# Shaping a minibinder against an ImmA/IrrE metallo-endopeptidase

The target is an ImmA/IrrE family metallo-endopeptidase from Paenibacillus, possibly a single domain of the full protein. Its site combines strands carrying E34, Y42, Y44 and H53, loop residues such as I39 and M80 through P83, and a helix bearing Y96.

Target sequence: MDLPRLHASKLIQRLGSNDPFELCKAKNITVVYEDLGNIYGYFYKANRISSIHINNRLNEFLARFTCGHELGHNELHPKMNLPFLRQSTLFSISRYEREANHFAVHLLIGENMPFSDETIKHFLLRCGIPQEFHCFYT

The starting minibinder has 69 residues and meets this surface with helices 2 and 3.

Starting sequence: MKMTKEERKELLEKLAEKVLEKTGEKPTSLTIFKDIFLTVADYNIPFADAEEQSDIINEVHDILMKRYN

A model of the two together, with the target as the first chain:
């Protein structure tokens, strides 16, 4: 069973969008841009308030993926407090971070399918998935 | 590799000190979490797993919240 993929698909079906920023709005999750140094973002939840914090140094491509990653934590890991770090190796990536990346990849793909003459790399880039996260496809 | 109990205690104390250097005059739960996350990222701490990382972050947060309450 692929829980990250399942949860992403159900969220899209329930809310009618695969745009992580639209999904945040629908779920009353505040998106905050601020300088976060060496981290991509994090999720904060205290009782009635949820927010996703995205490093304002990120280009739009990475910011969109980061938003999807943190939504993944909201859907899959609501009790964990983990920052999204730029990783230099895959061996240090925790199961929770891998699941959030799987969620973000599947969310951004949504219902899109590759064209018959399209490489997987081109398909993933067209869906807005940064190359460093392509390894989380499938 | 998992940290020993002694190494873990030493890490908690070091993290709390470093976070206090970043913390402003009137911290909130949110600003304390942000300061912890930035400190964790700056020091490339080799946590054995994500559960250890989350537990340490929560313990440092609890320590600092008690200091300001």
């Amino acid at each position: 069973m692929d829980l990250p993929r399942l949860h992403a698909s159900k969220l899209i079906q329930r809310l009618g969008s695969n745009d992580p920023f639209e999904l945040c709005k629908a779920k009353n999750i505040t998106v905050v841009y601020e300088d976060l140094g060496n981290i991509y973002g994090y999720f904060y939840k205290a009782n009635r308030i949820s927010s996703i914090h995205i490093n304002n140094r990120l280009n739009e491509f990475l910011a969109r993926f980061t938003c999807g990653h943190e939504l993944g934590h909201n859907e899959l890991h609501p009790k964990m407090n983990l920052p999204f770090l730029r990783q230099s190796t895959l061996f240090s990536i925790s199961r929770y971070e891998r699941e959030a990346n799987h969620f973000a990849v599947h969310l951004l793909i949504g219902e899109n399918m590759p064209f018959s003459d399209e490489t997987i790399k081109h398909f993933l880039l067209r869906c807005g998935i940064p190359q460093e996260f392509h390894c989380f496809y499938t | 590799m998992k940290m020993t109990k002694e190494e873990r205690k030493e890490l908690l104390e070091k993290l709390a000190e470093k976070v206090l250097e970043k913390t402003g005059e009137k911290p909130t739960s949110l600003t304390i979490f942000k300061d912890i996350f930035l400190t964790v990222a700056d020091y490339n701490i080799p946590f054995a797993d994500a559960e250890e990382q989350s537990d340490i972050i929560n313990e440092v947060h609890d320590i600092l919240m008690k200091r300001y309450n």

Every structure here is computed, and every binding outcome is inferred from those models without measurement. Each round mutates the binder and is compared with the parent sequence, the best design so far.

## Helix 1 and the contact with target N81

Round 1. What does E6->Q do on helix 1?

Prediction: Affinity is expected to stay about the same. Neither side chain holds a lasting contact with the target, and the parent sequence is kept.

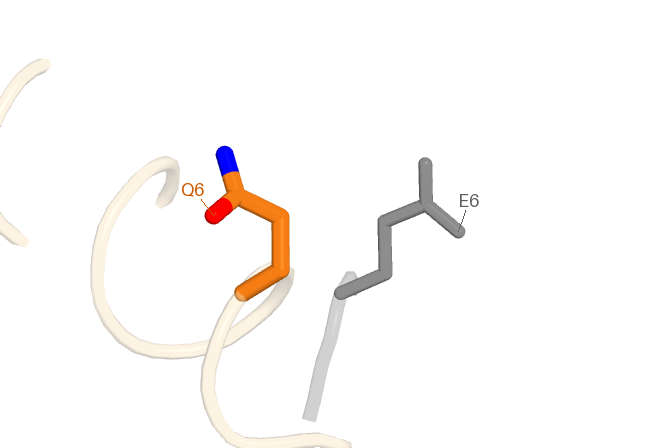
E6->Q has no target residue near enough to draw; close-ups show the old side chain in gray, the new in orange and target residues in blue. Dashes in these pictures mark polar contacts in a single prediction; only those that persist from model to model count as bonds in the text.

Round 2. How does S54->N fare on helix 3?

Prediction: It outperforms in silico and joins the parent sequence. Like serine, asparagine rests against target M80 and hydrogen-bonds to the backbone of target N81, while binder A50 loses target L82. The longer amide may reach that backbone more comfortably, but the contacts alone do not explain the gain.

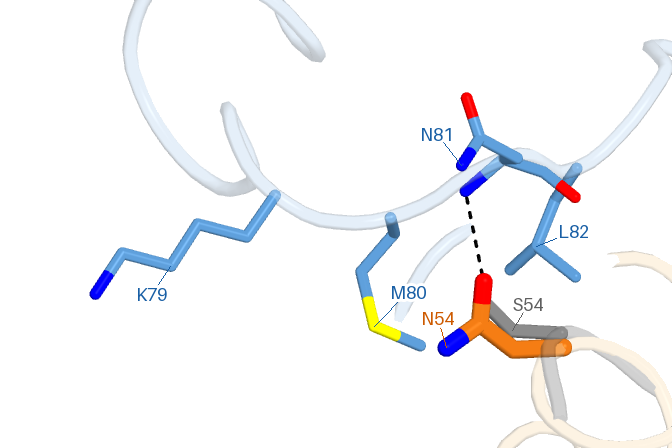
S54->N beside target M80, N81 and L82.

## Helices 2 and 3 across the strands and loops

Round 3. What happens with A41->W on helix 2?

Prediction: It is expected to hurt greatly and is discarded. Alanine only grazes target I39 and L85, and with tryptophan the binder cannot be placed reliably. The large ring probably has no room between these loops.

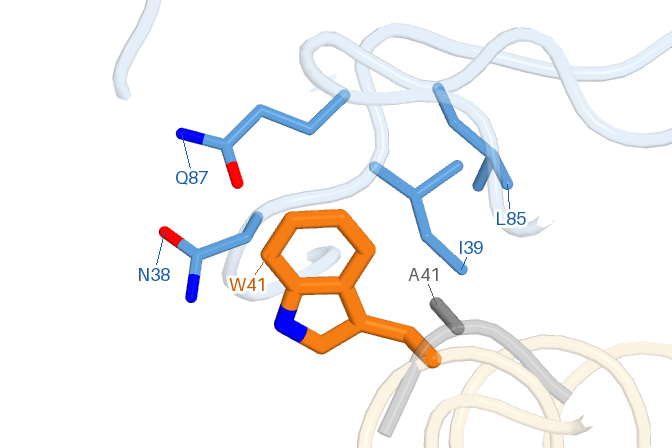
A41->W near target N38, I39, L85 and Q87.

Round 4. What about L30->F + F37->M + Q53->H?

Prediction: The set comes out far behind and is dropped. Binder position 30 keeps target Y44 and H53 but loses Y42, position 37 trades target N81 for L82, and position 53 slips to a glancing touch on L82. New contacts from binder F33 to target Y42 and binder I57 to target N81 evidently do not compensate. No single mutation can be blamed.

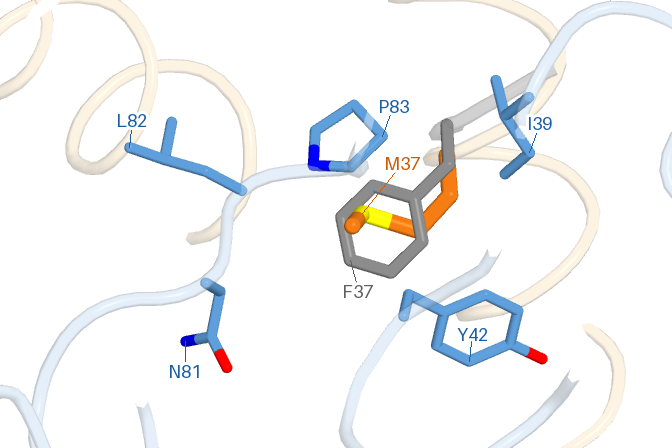
F37->M among target I39, Y42, N81, L82 and P83.

Round 5. Where does F33->L leave the design?

Prediction: It scores level with the parent sequence, which stays. Leucine meets target Y44 and N81 just as phenylalanine does, and binder A41 settles against target I39. An aromatic ring seems optional at position 33.

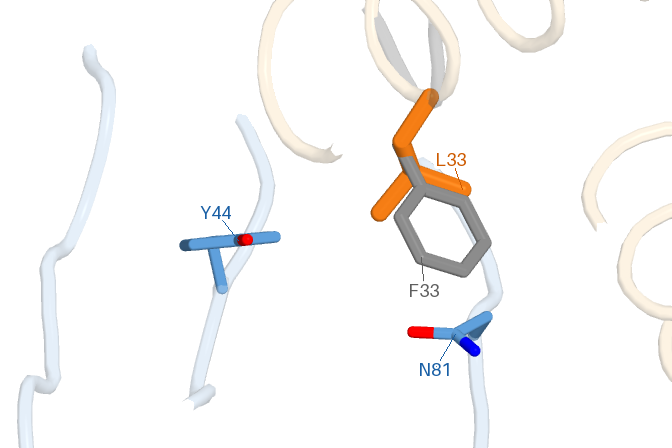
F33->L next to target Y44 and N81.

Round 6. How does the interface respond to A41->H + A50->V + I57->L?

Prediction: The variant underperforms badly in silico and is set aside. In the parent sequence, A50 lies against target Y96, A41 skims target I39 and L85, and I57 brushes target N81 and P83. Afterward, no dependable binding arrangement emerges. Crowding at 41 would fit the tryptophan result, though the other mutations may contribute.

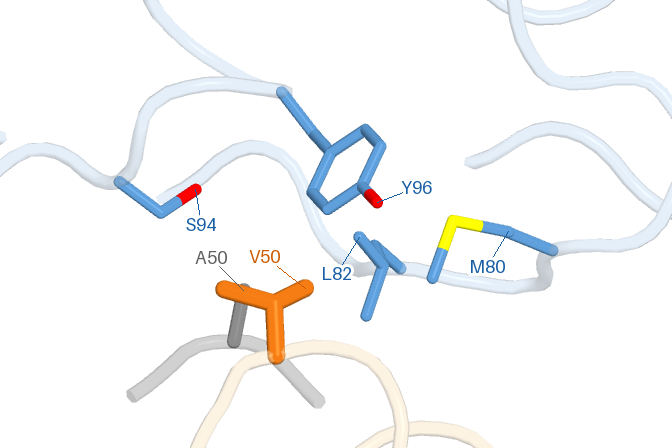
A50->V near target M80, L82, S94 and Y96.

Round 7. Does Q53->E change anything?

Prediction: No real shift in affinity is expected, so glutamine stays. Glutamate has nearly the same shape and still leans on target L82, while binder F37 picks up L82 and binder A41 picks up target I39. The added charge appears to matter little.

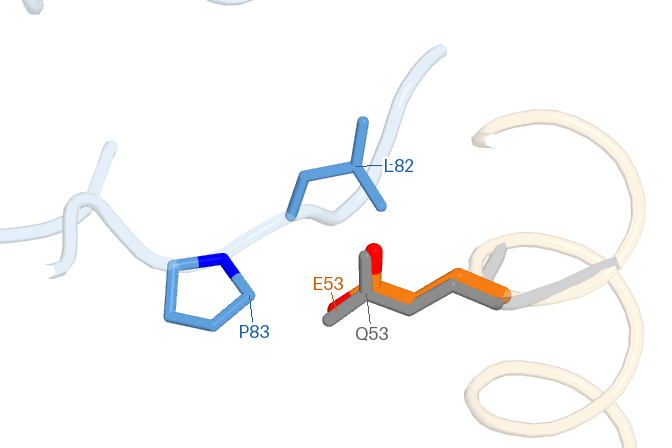
Q53->E beside target L82 and P83.

Round 8. What follows from L30->H + F37->Y + Q53->M?

Prediction: The trio is expected to enhance affinity, and all three are carried forward. Histidine keeps leucine's contacts with target Y42, Y44 and H53 and adds hydrogen bonds to Y42 and H53. Tyrosine retains target Y42, N81 and P83 and adds L82. Methionine extends from target L82 to P83 and L85, a nonpolar patch suited to its flexible, oily chain. Elsewhere, binder D42 gains a hydrogen bond to target N38, and binder S29 loses its bond to target Y44.

These are the positions changed in round 4, so the choice of side chain clearly matters, but the credit belongs to the set.

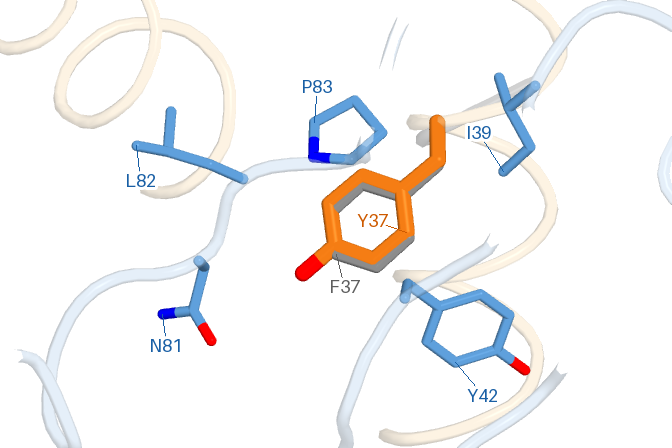
F37->Y among target I39, Y42, N81, L82 and P83.

## Around target N81, Y44 and E34

Round 9. What is the effect of N54->Q + I57->P + N58->H?

Prediction: It scores far below the parent sequence and is rejected. Beforehand, N54 touches target M80, both asparagines hydrogen-bond to target N81, and I57 lightly meets target N81 and P83. The variant has no trustworthy placement. Proline may disrupt helix 3, and replacing the asparagines may cost their bonds, but these effects cannot be separated.

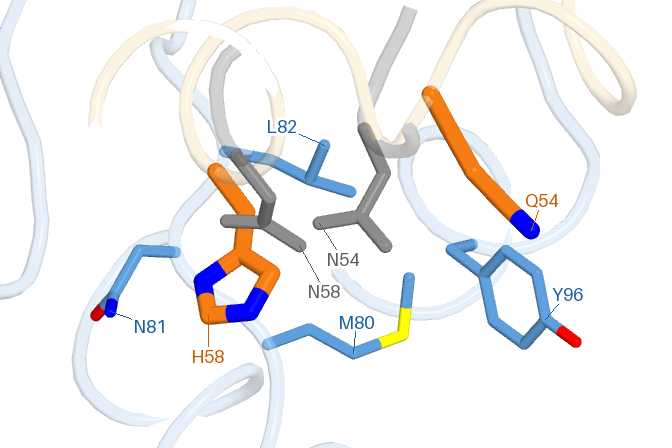
N54->Q and N58->H near target M80, N81, L82 and Y96.

Round 10. How does F33->V compare?

Prediction: Valine comes out behind, and phenylalanine remains. Contact with target Y44 survives, but contact with N81 is lost. Since leucine reaches both and performs like phenylalanine, position 33 probably needs enough length to span them.

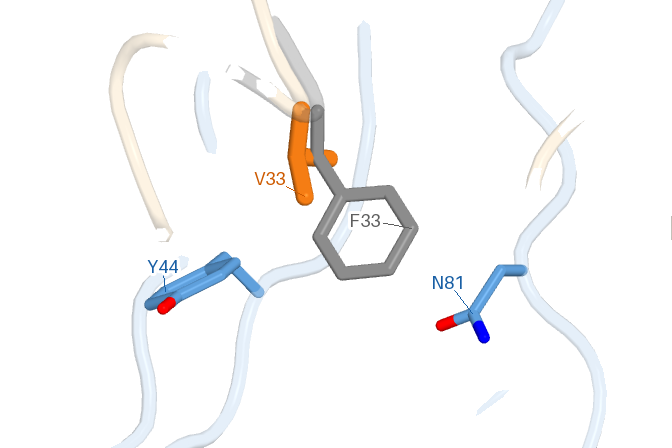
F33->V next to target Y44 and N81.

Round 11. What does K34->N do?

Prediction: It is expected to reduce affinity sharply and is not kept. Lysine lies along target E34 and Y42 and forms a salt bridge with E34. The shorter, neutral asparagine offers only a hydrogen bond to Y42. Binder D42 also loses its bond to target N38, while binder A50 regains target L82. The missing charge pair is the likeliest cause.

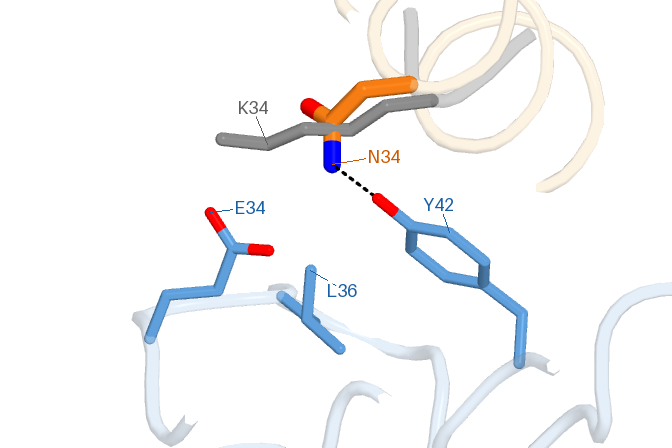
K34->N beside target E34, L36 and Y42.

## The loop-facing surface and helix 1

Round 12. What comes of A41->G?

Prediction: It is expected to help and enters the parent sequence. Alanine now presses on target N38, whereas glycine only skims N38, I39 and L85. Binder V40 gains target L85, and binder A50 gains target L82. Glycine usually costs helix stability, but removing the methyl may let the neighbors sit closer, consistent with the poor showing of bulky residues here.

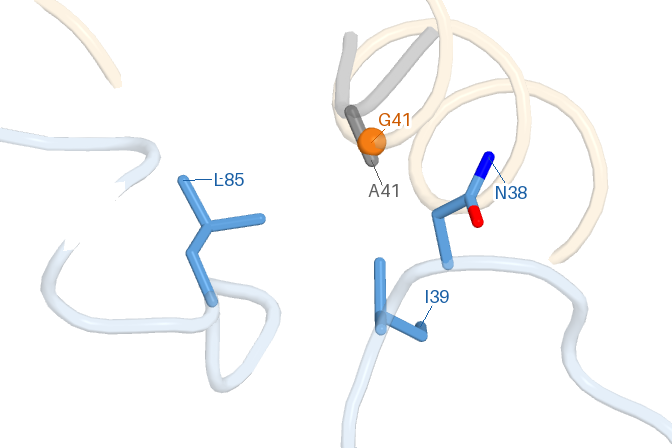
A41->G near target N38, I39 and L85.

Round 13. Does the charge reversal E13->K register?

Prediction: The two designs finish roughly even, leaving the parent sequence unchanged. Neither residue steadily engages the target from helix 1. Binder M53 loses target P83, with no evident cost.

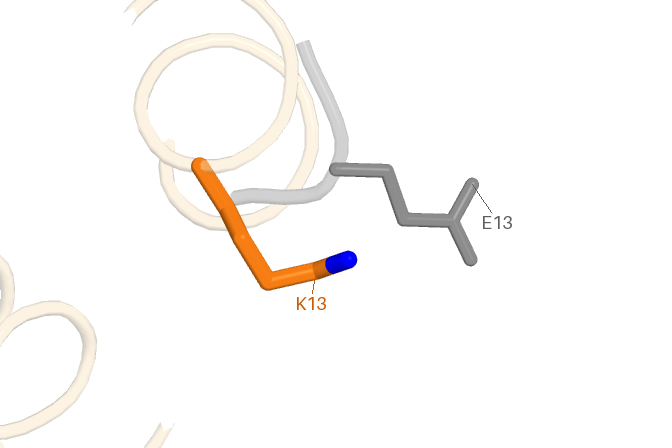
E13->K, with the old binder laid onto the new pose and no target residue close enough to draw.

Round 14. What happens with Y37->N?

Prediction: It falls far behind, so tyrosine stays. Asparagine keeps target Y42 and P83 but gives up N81 and L82. Binder V40 shifts from target L85 to P83, M53 loses L85, and A50 loses L82, although binder F33 gains target Y42. A broad ring seems to bridge strand and loop in a way that a small amide cannot.

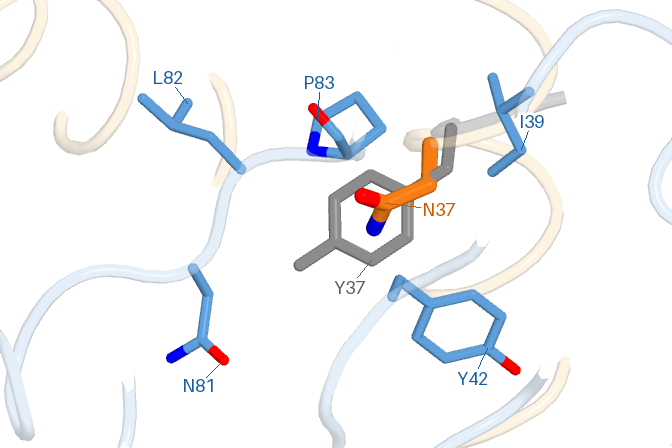
Y37->N among target I39, Y42, N81, L82 and P83.

Round 15. How does the reversion N54->S fare in this setting?

Prediction: Serine scores below asparagine, which is retained. It touches target L82 but loses M80 and the hydrogen bond to the N81 backbone. Serine makes those contacts in the starting design, so it is capable of them, but asparagine may hold them more dependably.

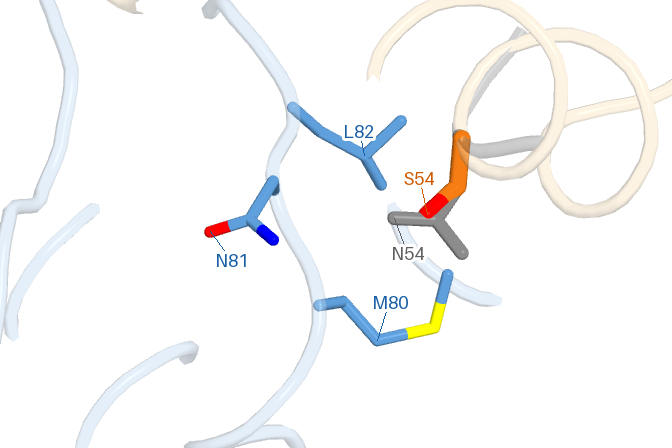
N54->S beside target M80, N81 and L82.

Round 16. What results from Y37->R + F47->Y + E51->G?

Prediction: The combination is expected to hurt severely and is discarded. In the parent sequence, Y37 spans target Y42 and N81 through P83, F47 grazes target S92, and E51 rests on target Y96. The variant finds no convincing position on the target. Losing the ring at 37 would echo round 14, and glycine could loosen helix 3, but neither cause is isolated.

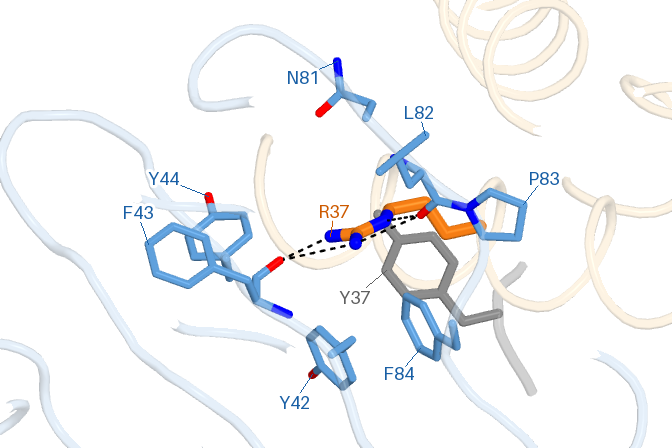
Y37->R near target Y42, Y44, N81, L82 and P83.

## What this target wants

The best design comes from round 12 and carries L30->H + F37->Y + A41->G + Q53->M + S54->N. It scores far above the start in silico, with a confidently modelled interface.

Final sequence: MKMTKEERKELLEKLAEKVLEKTGEKPTSHTIFKDIYLTVGDYNIPFADAEEMNDIINEVHDILMKRYN

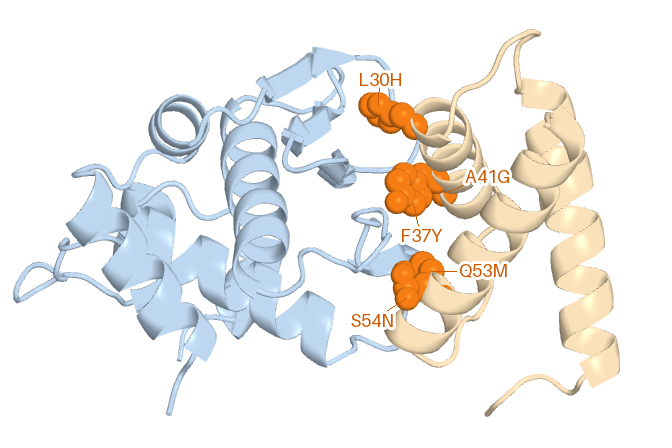
The final complex, with the target in pale blue, the binder in pale orange and side chains that differ from the start as orange spheres.

On binder helix 2, the predictions favor an aromatic ring at 37 to bridge target Y42 and the N81 to P83 loop, and lysine at 34 to pair with target E34. Position 33 suits a hydrophobic side chain long enough to meet target Y44 and N81, while 41 does best with glycine. Binder L38 and V40 cover nonpolar loop residues, and binder D42 hydrogen-bonds to target N38.

Histidine at 30, hydrogen-bonded to target Y42, and methionine at 53, lying over target L82, P83 and L85, are favored as a set with Y37. On helix 3, asparagine is preferred at 54 for the target N81 backbone. Binder N58 also bonds to N81, and A50 and E51 rest on target Y96, though these three are never varied alone.

The predictions argue against bulk at 41, short side chains at 33, 34 and 37, and serine at 54. Proline or glycine within helix 3 deserves caution, though each appears only alongside other mutations. The charge changes tried on helix 1 make little predicted difference.